# Design review: a helical minibinder against an acyl carrier protein

The target was an acyl carrier protein from Actinomadura, possibly one domain of a longer chain. Proteins of this family carry growing acyl chains on a flexible arm attached to a conserved serine. The binder was a 91-residue helical minibinder. All structures and outcomes here were computed, not measured, so experiments might show different binding.

Target sequence: MQRSMDASQRAQVREIVAEILELDPEEILPASHFREDHGADSMSLIDILGSLEKEFDVSIDETELARMVSLDGVLAVLADAEAA

Starting binder: SEERREELEREFRREFERLREEAKRKIRNPRLRKRFEFLFDMLEEDFEEYLRKMEDEDPEETEREIRRILREARRLLRYFIKEEKKEKENQ

Structure prediction before any mutation:
Amino acid sequence: MQRSMDASQRAQVREIVAEILELDPEEILPASHFREDHGADSMSLIDILGSLEKEFDVSIDETELARMVSLDGVLAVLADAEAA
Amino acid sequence: SEERREELEREFRREFERLREEAKRKIRNPRLRKRFEFLFDMLEEDFEEYLRKMEDEDPEETEREIRRILREARRLLRYFIKEEKKEKENQ
């Protein structure tokens, strides 16, 4: 069973993403696309990846990067990485 | 025009190949290298999409977007070269 992240962890991820994208956290809908809806570039995606790996002490595999396009995708990747 | 599209495509592909070659020489950490290639491939896909839209969009705007992709690609390379140096220093 994959363990979903708790509400505190989800809020923390949202805050990290919002800070990097220079948005208020409430502007980030779970399914909205960082690039298509919020104008994120590749450097922002790198910053998000690195910040989350550090914060949650995980290493995110290359094959998971395509899923990291929305808040929901990021949370799913982190849940899977945490189980490793 | 078709000729302009072909010129822009050749310019982009030439520069992207140059940047990939530089990455192969300067980014030795396999993990960093794979992340660079993923993001670089993403930028190339963006370019292909803009190239396909060029005749249906404002040509000057499309060219500006493609040049922005080139600038982003150069920034991406510099970032990973810098990260390679940081990992060496943190050993």

The site combined greasy and acidic surface. The target's M43, I46, L49, L65 and A66 offered nonpolar contacts; its D41, E53 and E62 carried negative charge, and its R35 a positive one. The binder met it with helices 2 and 3. On helix 2, R31 and R35 paired with the target's E53, F38 and L39 supplied nonpolar packing, and D46 paired with the target's R35. On helix 3, E72 hydrogen-bonded to the target's S42 but sat near its like-charged D41, while R75 formed a salt bridge with D41.

## 1. F38W and L39P

Both changes fell mid-helix 2. F38 packed against the target's L65 and A66, and L39 against its I46. Against the target, the F38W, L39P mutant was predicted to perform better than the running best, here the starting design, and both changes were carried forward. W38 reached the target's L45, I46, L65 and M68 and hydrogen-bonded to the backbone of L65; P39 kept I46. Tryptophan's larger aromatic surface may have helped, but the two changes were not separated.

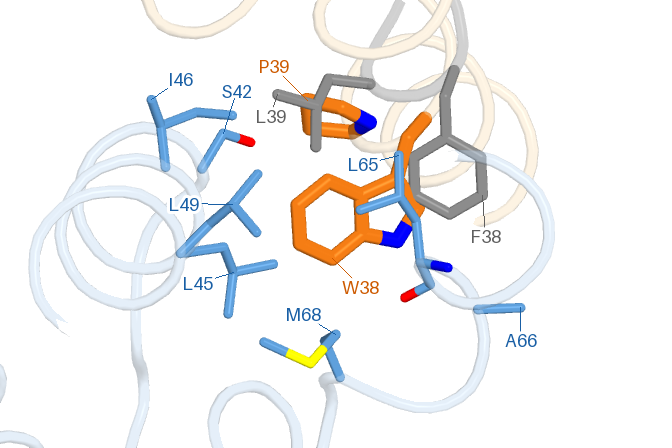
F38W and L39P in close-up, with the old side chains gray, the new ones orange and target residues including L45, I46, L65 and M68 blue. Each close-up shows one of several predicted models, with close polar atoms joined by dashes; the description keeps to bonds found in a majority of the models.

## 2. E11A and W38Y

E11, on helix 1, had no steady contact with the target. W38 held the packing and backbone hydrogen bond just described. With the running best as the baseline, E11A plus W38Y was predicted to lower affinity for the target by a wide margin, so neither was kept. No interface could be modelled reliably, so there were no new contacts to read. Tyrosine is smaller than tryptophan and may have filled the site less well, though E11A came with it.

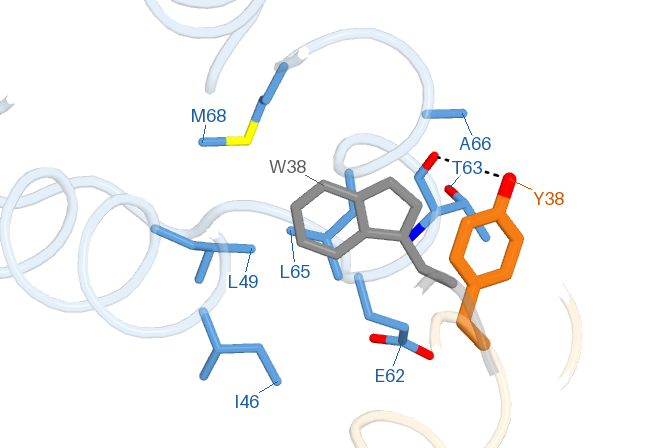
W38Y in close-up, near the target's I46, L65 and M68.

## 3. W38Y and E72N

W38 was changed to tyrosine again, this time with E72 on helix 3, whose side chain hydrogen-bonded to both the backbone and the side chain of the target's S42. Swapping in W38Y and E72N left a much weaker binder, by prediction, and the running best stood. The model again gave no dependable interface. Losing tryptophan's bulk remained a possible cause, but asparagine is also shorter than glutamate, and the pair could not be untangled.

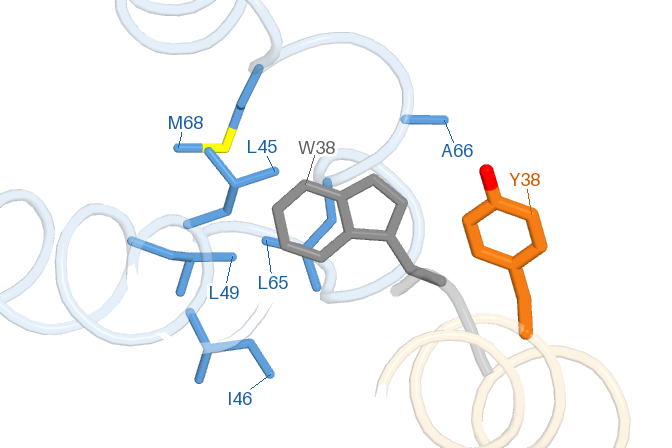
W38Y in close-up, near the target's L45, I46, L65 and M68.

## 4. P39H and L76W

P39 packed against the target's I46 from helix 2, and L76 against its S42 from helix 3. Reviewer's note: with P39H and L76W in place, the binder was predicted to bind the target far worse, and both were dropped. The placement of the complex could not be trusted. Histidine is more polar than proline beside a greasy isoleucine, and tryptophan is much bulkier than leucine; either might have been at fault.

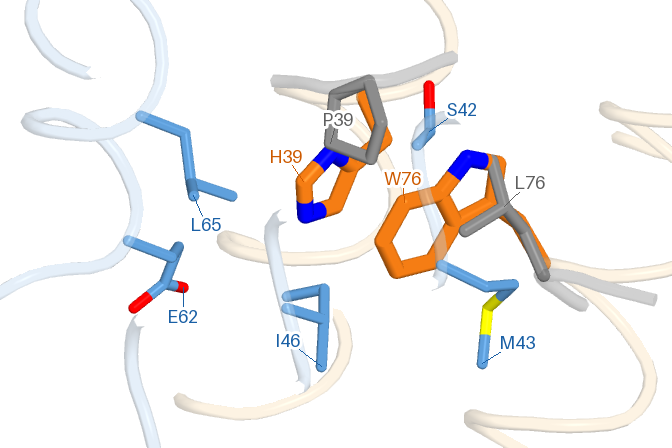
P39H and L76W in close-up, near the target's S42, M43 and I46.

## 5. L43M and E72Q

L43, on helix 2, only grazed the target's S42, while E72 still held its hydrogen bonds to that serine. Against the target, the L43M, E72Q mutant was predicted to perform worse than the running best, which was retained. The binder settled in a different position: M43 packed on the target's S42, and Q72 on its M43. The hydrogen bonds from position 72 were gone, a plausible cost, although the overall shift clouds the comparison.

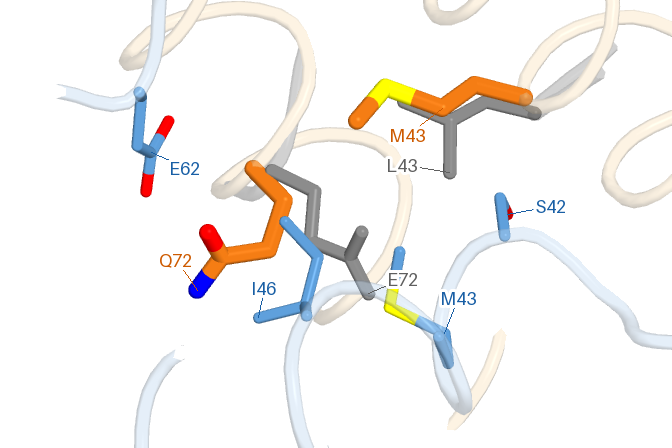
L43M and E72Q in close-up near the target's S42, M43 and I46, with the old binder laid onto the new pose.

## 6. P39M and E72N

P39 still packed on the target's I46, and E72 still hydrogen-bonded to S42. With the running best as the baseline, P39M plus E72N was predicted to raise affinity for the target, and both changes were carried forward. The binder shifted. M39 packed on the target's I46 and L65, and N72 on its M43. W38 and R35 gained contact with the target's E62, while R31 lost its salt bridge with E53. Methionine's long, flexible, nonpolar side chain probably suited the greasy patch, but the share owed to E72N is unknown.

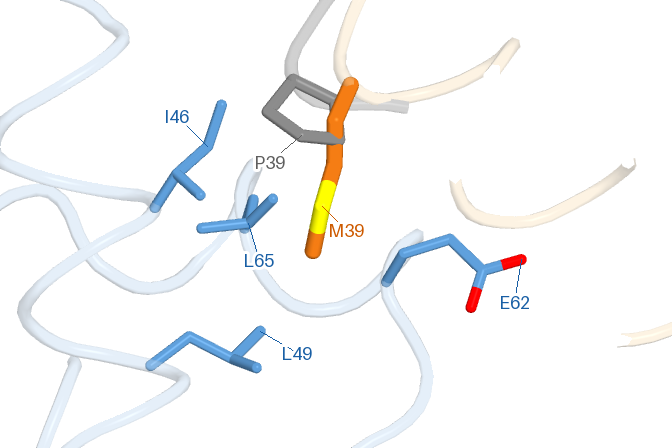
P39M in close-up near the target's I46, L49, E62 and L65, with the old binder laid onto the new pose.

## 7. D46E and N72L

D46, on helix 2, formed a salt bridge with the target's R35 and hydrogen-bonded to S42, despite sitting near the like-charged D41. N72 packed on the target's M43. Swapping in D46E and N72L gave what was predicted to be a much weaker binder, and the running best was unchanged. No credible interface emerged. Glutamate keeps the charge, whereas leucine gives up asparagine's polarity, so N72L was a reasonable suspect, not a proven one.

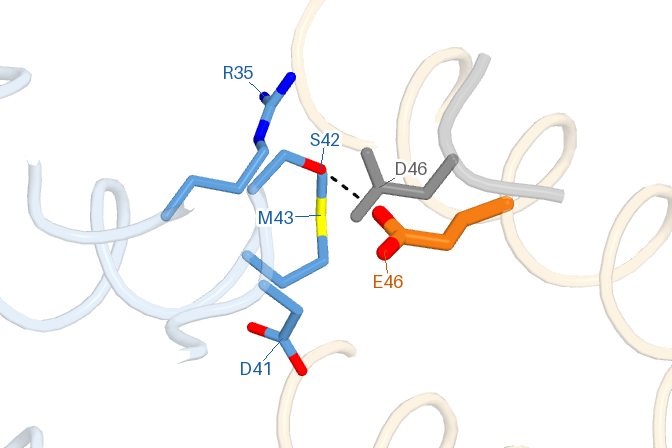
D46E in close-up, near the target's R35, D41, S42 and M43.

## 8. L43R and L76I

L43 now packed on the target's S42 and M43, and L76 lightly touched its M43 and I46. Reviewer's note: with L43R and L76I in place, the binder was predicted to bind the target far worse, and neither was kept. The modelled complex was too uncertain to interpret. Placing arginine's charge against a methionine may have been costly, but L76I was not tested apart from it.

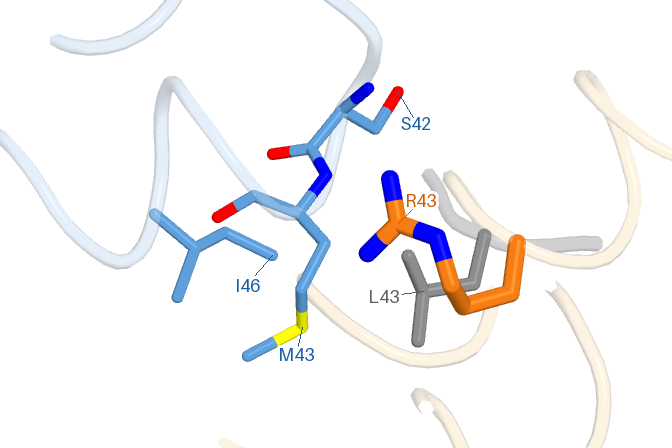
L43R in close-up near the target's S42, M43 and I46, with the mutant laid onto the earlier design's pose.

## 9. R35W and L76M

R35, on helix 2, formed salt bridges with the target's E53 and E62 and hydrogen-bonded to the backbone of I60. L76 made only light contact with the target's M43 and I46. Against the target, the R35W, L76M mutant was predicted to perform far worse than the running best, which stayed in place. No interface could be assigned with confidence. Tryptophan has no positive charge to pair with two glutamates, the likelier problem of the two.

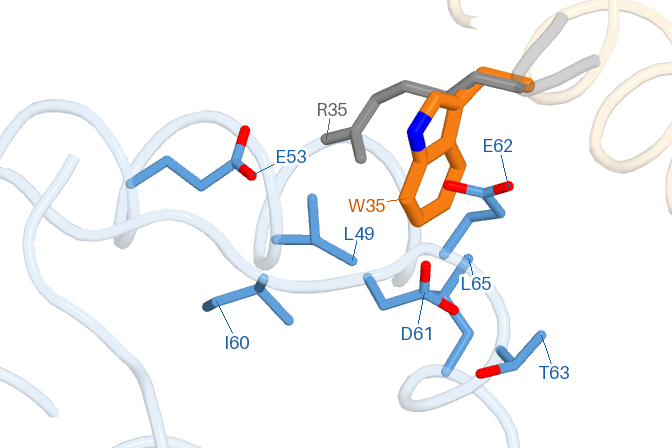
R35W in close-up near the target's E53, I60 and E62, with the mutant laid onto the earlier design's pose.

## 10. I27V and W38Y

I27 sat in a loop without steady target contact. W38 packed on the target's E62 and T63 and hydrogen-bonded to the backbone of E62. With the running best as the baseline, I27V plus W38Y was predicted to raise affinity for the target, and both changes were carried forward. V27 still made no steady contact. Y38 packed on the target's E62, T63 and L65 but lost the hydrogen bond. Tyrosine had fared badly here beside P39; beside M39 its smaller ring may have fitted better.

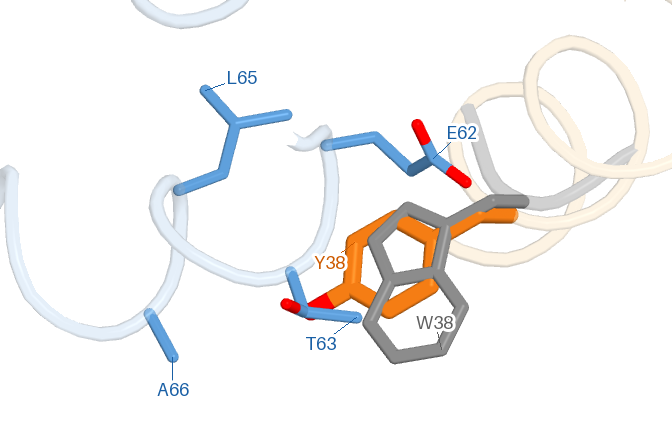
W38Y in close-up, near the target's E62, T63, L65 and A66.

## 11. R35Y and M42I

R35 kept its salt bridges with the target's E53 and E62. M42, one helical turn before D46, packed on the target's S42 and L65, and its backbone hydrogen-bonded to S42. Swapping in R35Y and M42I left the binder much weaker, according to the prediction, so both were discarded. The resulting complex was not modelled convincingly. Like tryptophan, tyrosine cannot replace arginine's positive charge, though M42I may have contributed.

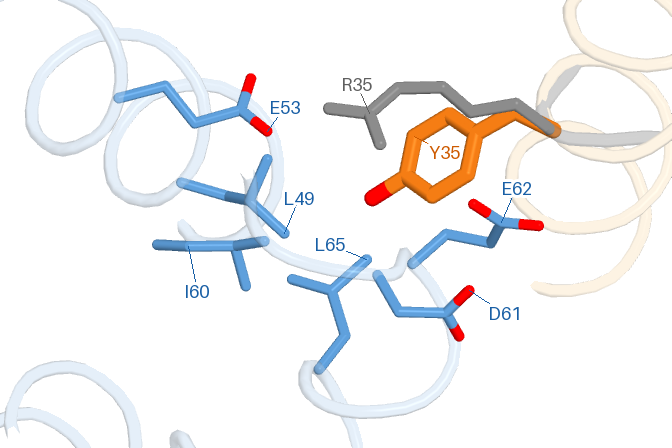
R35Y in close-up near the target's E53, I60 and E62, with the mutant laid onto the earlier design's pose.

## 12. F16G and K34A

F16, on helix 1, had no steady target contact, and K34, on helix 2, only brushed the target's E62. Reviewer's note: with F16G and K34A in place, the binder was predicted to bind the target about the same, and the running best was retained. A34 still brushed E62, while L43 lost its packing on S42. K34 had been touching E62 too lightly for its charge to matter much, it seems.

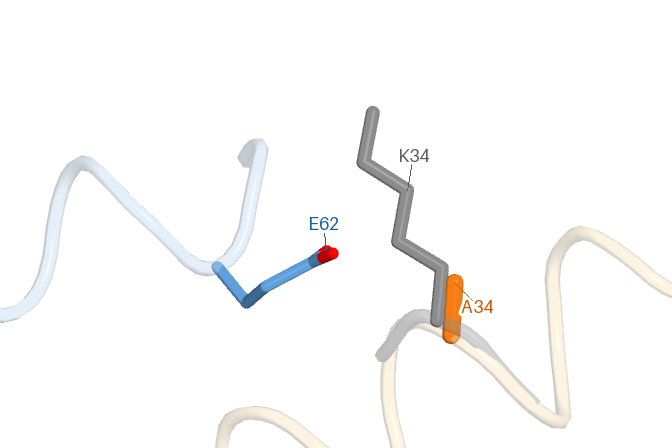
K34A in close-up, near the target's E62.

## 13. L43I and D46E

L43 packed on the target's S42 and M43; D46 held its salt bridge with R35 and its hydrogen bonds to S42. Against the target, the L43I, D46E mutant was predicted to perform about on par with the running best, and neither change was adopted. I43 moved its packing to the target's I46. E46 kept a hydrogen bond to the backbone of S42 but lost the salt bridge, while N72 gained a hydrogen bond to D41. These gains and losses may have offset one another.

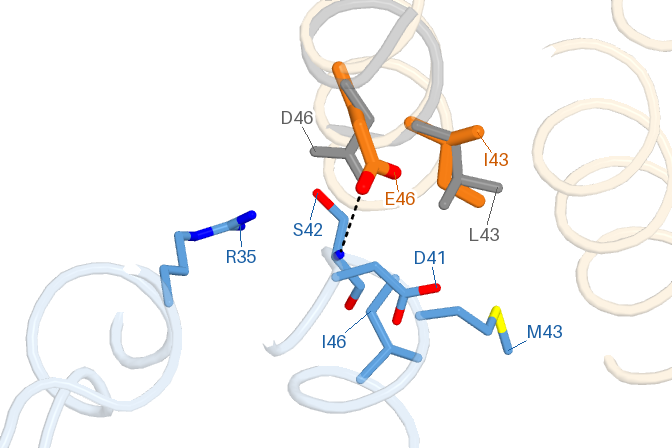
L43I and D46E in close-up, near the target's R35, D41, S42, M43 and I46.

## 14. D46L and N72L

D46 again began with its salt bridge to the target's R35 and hydrogen bonds to S42, and N72 with its packing on M43. With the running best as the baseline, D46L plus N72L was predicted to lower affinity for the target sharply, and both were rejected. No trustworthy interface was found. Leucine at 46 can neither pair with R35 nor hydrogen-bond through its side chain, but N72L was present too.

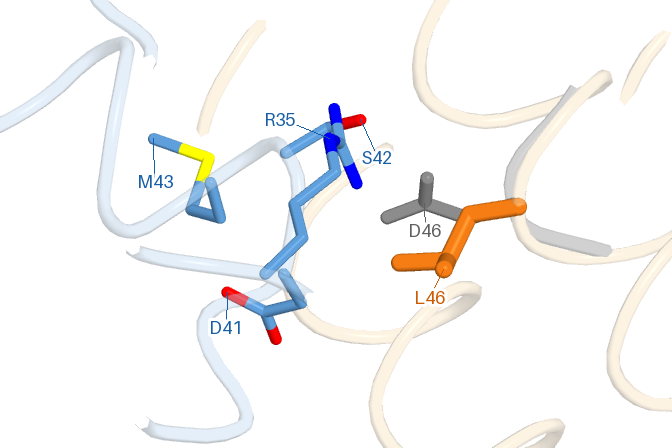
D46L in close-up near the target's R35, D41, S42 and M43, with the mutant laid onto the earlier design's pose.

## 15. R4T and E21R

Both positions lay on helix 1, without steady target contact. Swapping in R4T and E21R gave a binder predicted to bind about as well as the running best, which was kept. T4 and R21 made no steady contact either. Even E21R's reversal of charge had little predicted effect, plausibly because it happened away from the interface.

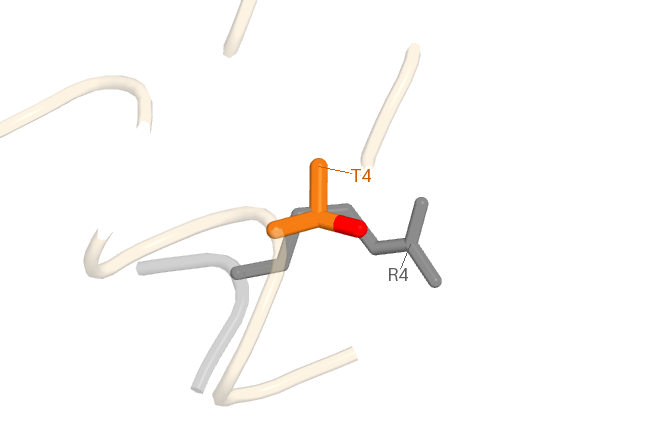
R4T in close-up, with no target residue close enough to be drawn.

## 16. L43Y and R68K

L43 packed on the target's S42 and M43, and R68, on helix 3, formed a salt bridge with its D41. Reviewer's note: with L43Y and R68K in place, the binder was predicted to bind the target worse, so the running best stood. Y43 added contact with the target's I46, but K68 barely met D41, and R75 lost its salt bridge with D47. The weakened charge pairing probably outweighed the extra packing.

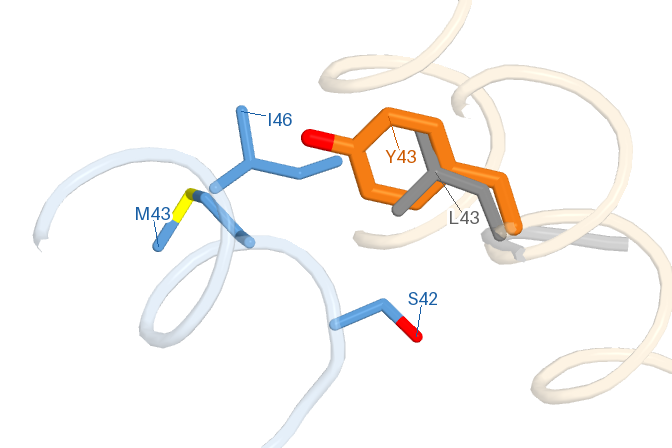
L43Y in close-up, near the target's S42, M43 and I46.

## 17. Y38W and N72I

Y38 packed on the target's E62, T63 and L65, and N72 on its M43. Against the target, the Y38W, N72I mutant was predicted to perform far worse than the running best, and neither was adopted. No reliable interface was modelled. Tryptophan had been accepted at 38 beside M39 and N72, so the nonpolar isoleucine was the stronger suspect, though not an isolated one.

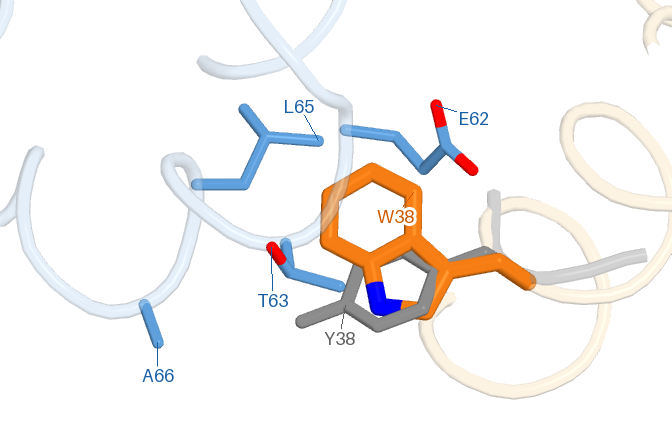
Y38W in close-up near the target's E62, T63, L65 and A66, with the mutant laid onto the earlier design's pose.

## The overall best

The best design was the one that took up I27V and W38Y. It differed from the start by I27V, F38Y, L39M and E72N. It was predicted to bind far better than the starting design, through a confidently modelled interface.

Final binder: SEERREELEREFRREFERLREEAKRKVRNPRLRKRFEYMFDMLEEDFEEYLRKMEDEDPEETEREIRRILRNARRLLRYFIKEEKKEKENQ

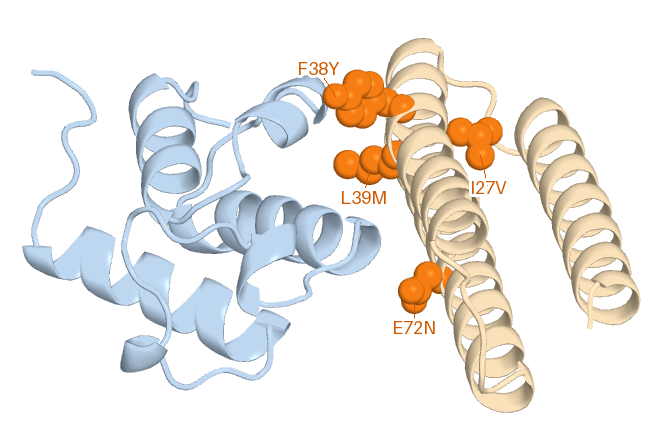
The whole final complex, with the target pale blue, the binder pale orange and the side chains that differ from the start shown as orange spheres.

## What this target wants from a binder

The predictions favored a helix 2 that puts positive charge, aromatic surface and flexible nonpolar side chains in the right order. Position 35 should stay arginine, facing the target's E53 and E62; both aromatic replacements failed, though each had a partner. Position 38 wants an aromatic residue, with tyrosine favored beside M39 but not beside P39. Position 39 favors methionine against I46 and L65.

M42 and L43 cover the target's S42 and its surroundings. Leucine is the safe choice at 43: isoleucine was tolerated alongside D46E, while arginine, tyrosine and methionine all came in losing pairs. Position 46 favors an acid. Aspartate pairs with the target's R35, and glutamate held up once, but leucine appeared only in a failure.

On helix 3, R68 and R75 are worth keeping opposite the target's D41 and D47. Asparagine is favored at 72; leucine and isoleucine there should be avoided, as every pair containing them failed. L76 is best left alone, since its replacements also failed, always in company. The helix 1 positions tried, and K34, had little predicted effect in the pairs that held level, so they look like poor places to seek affinity.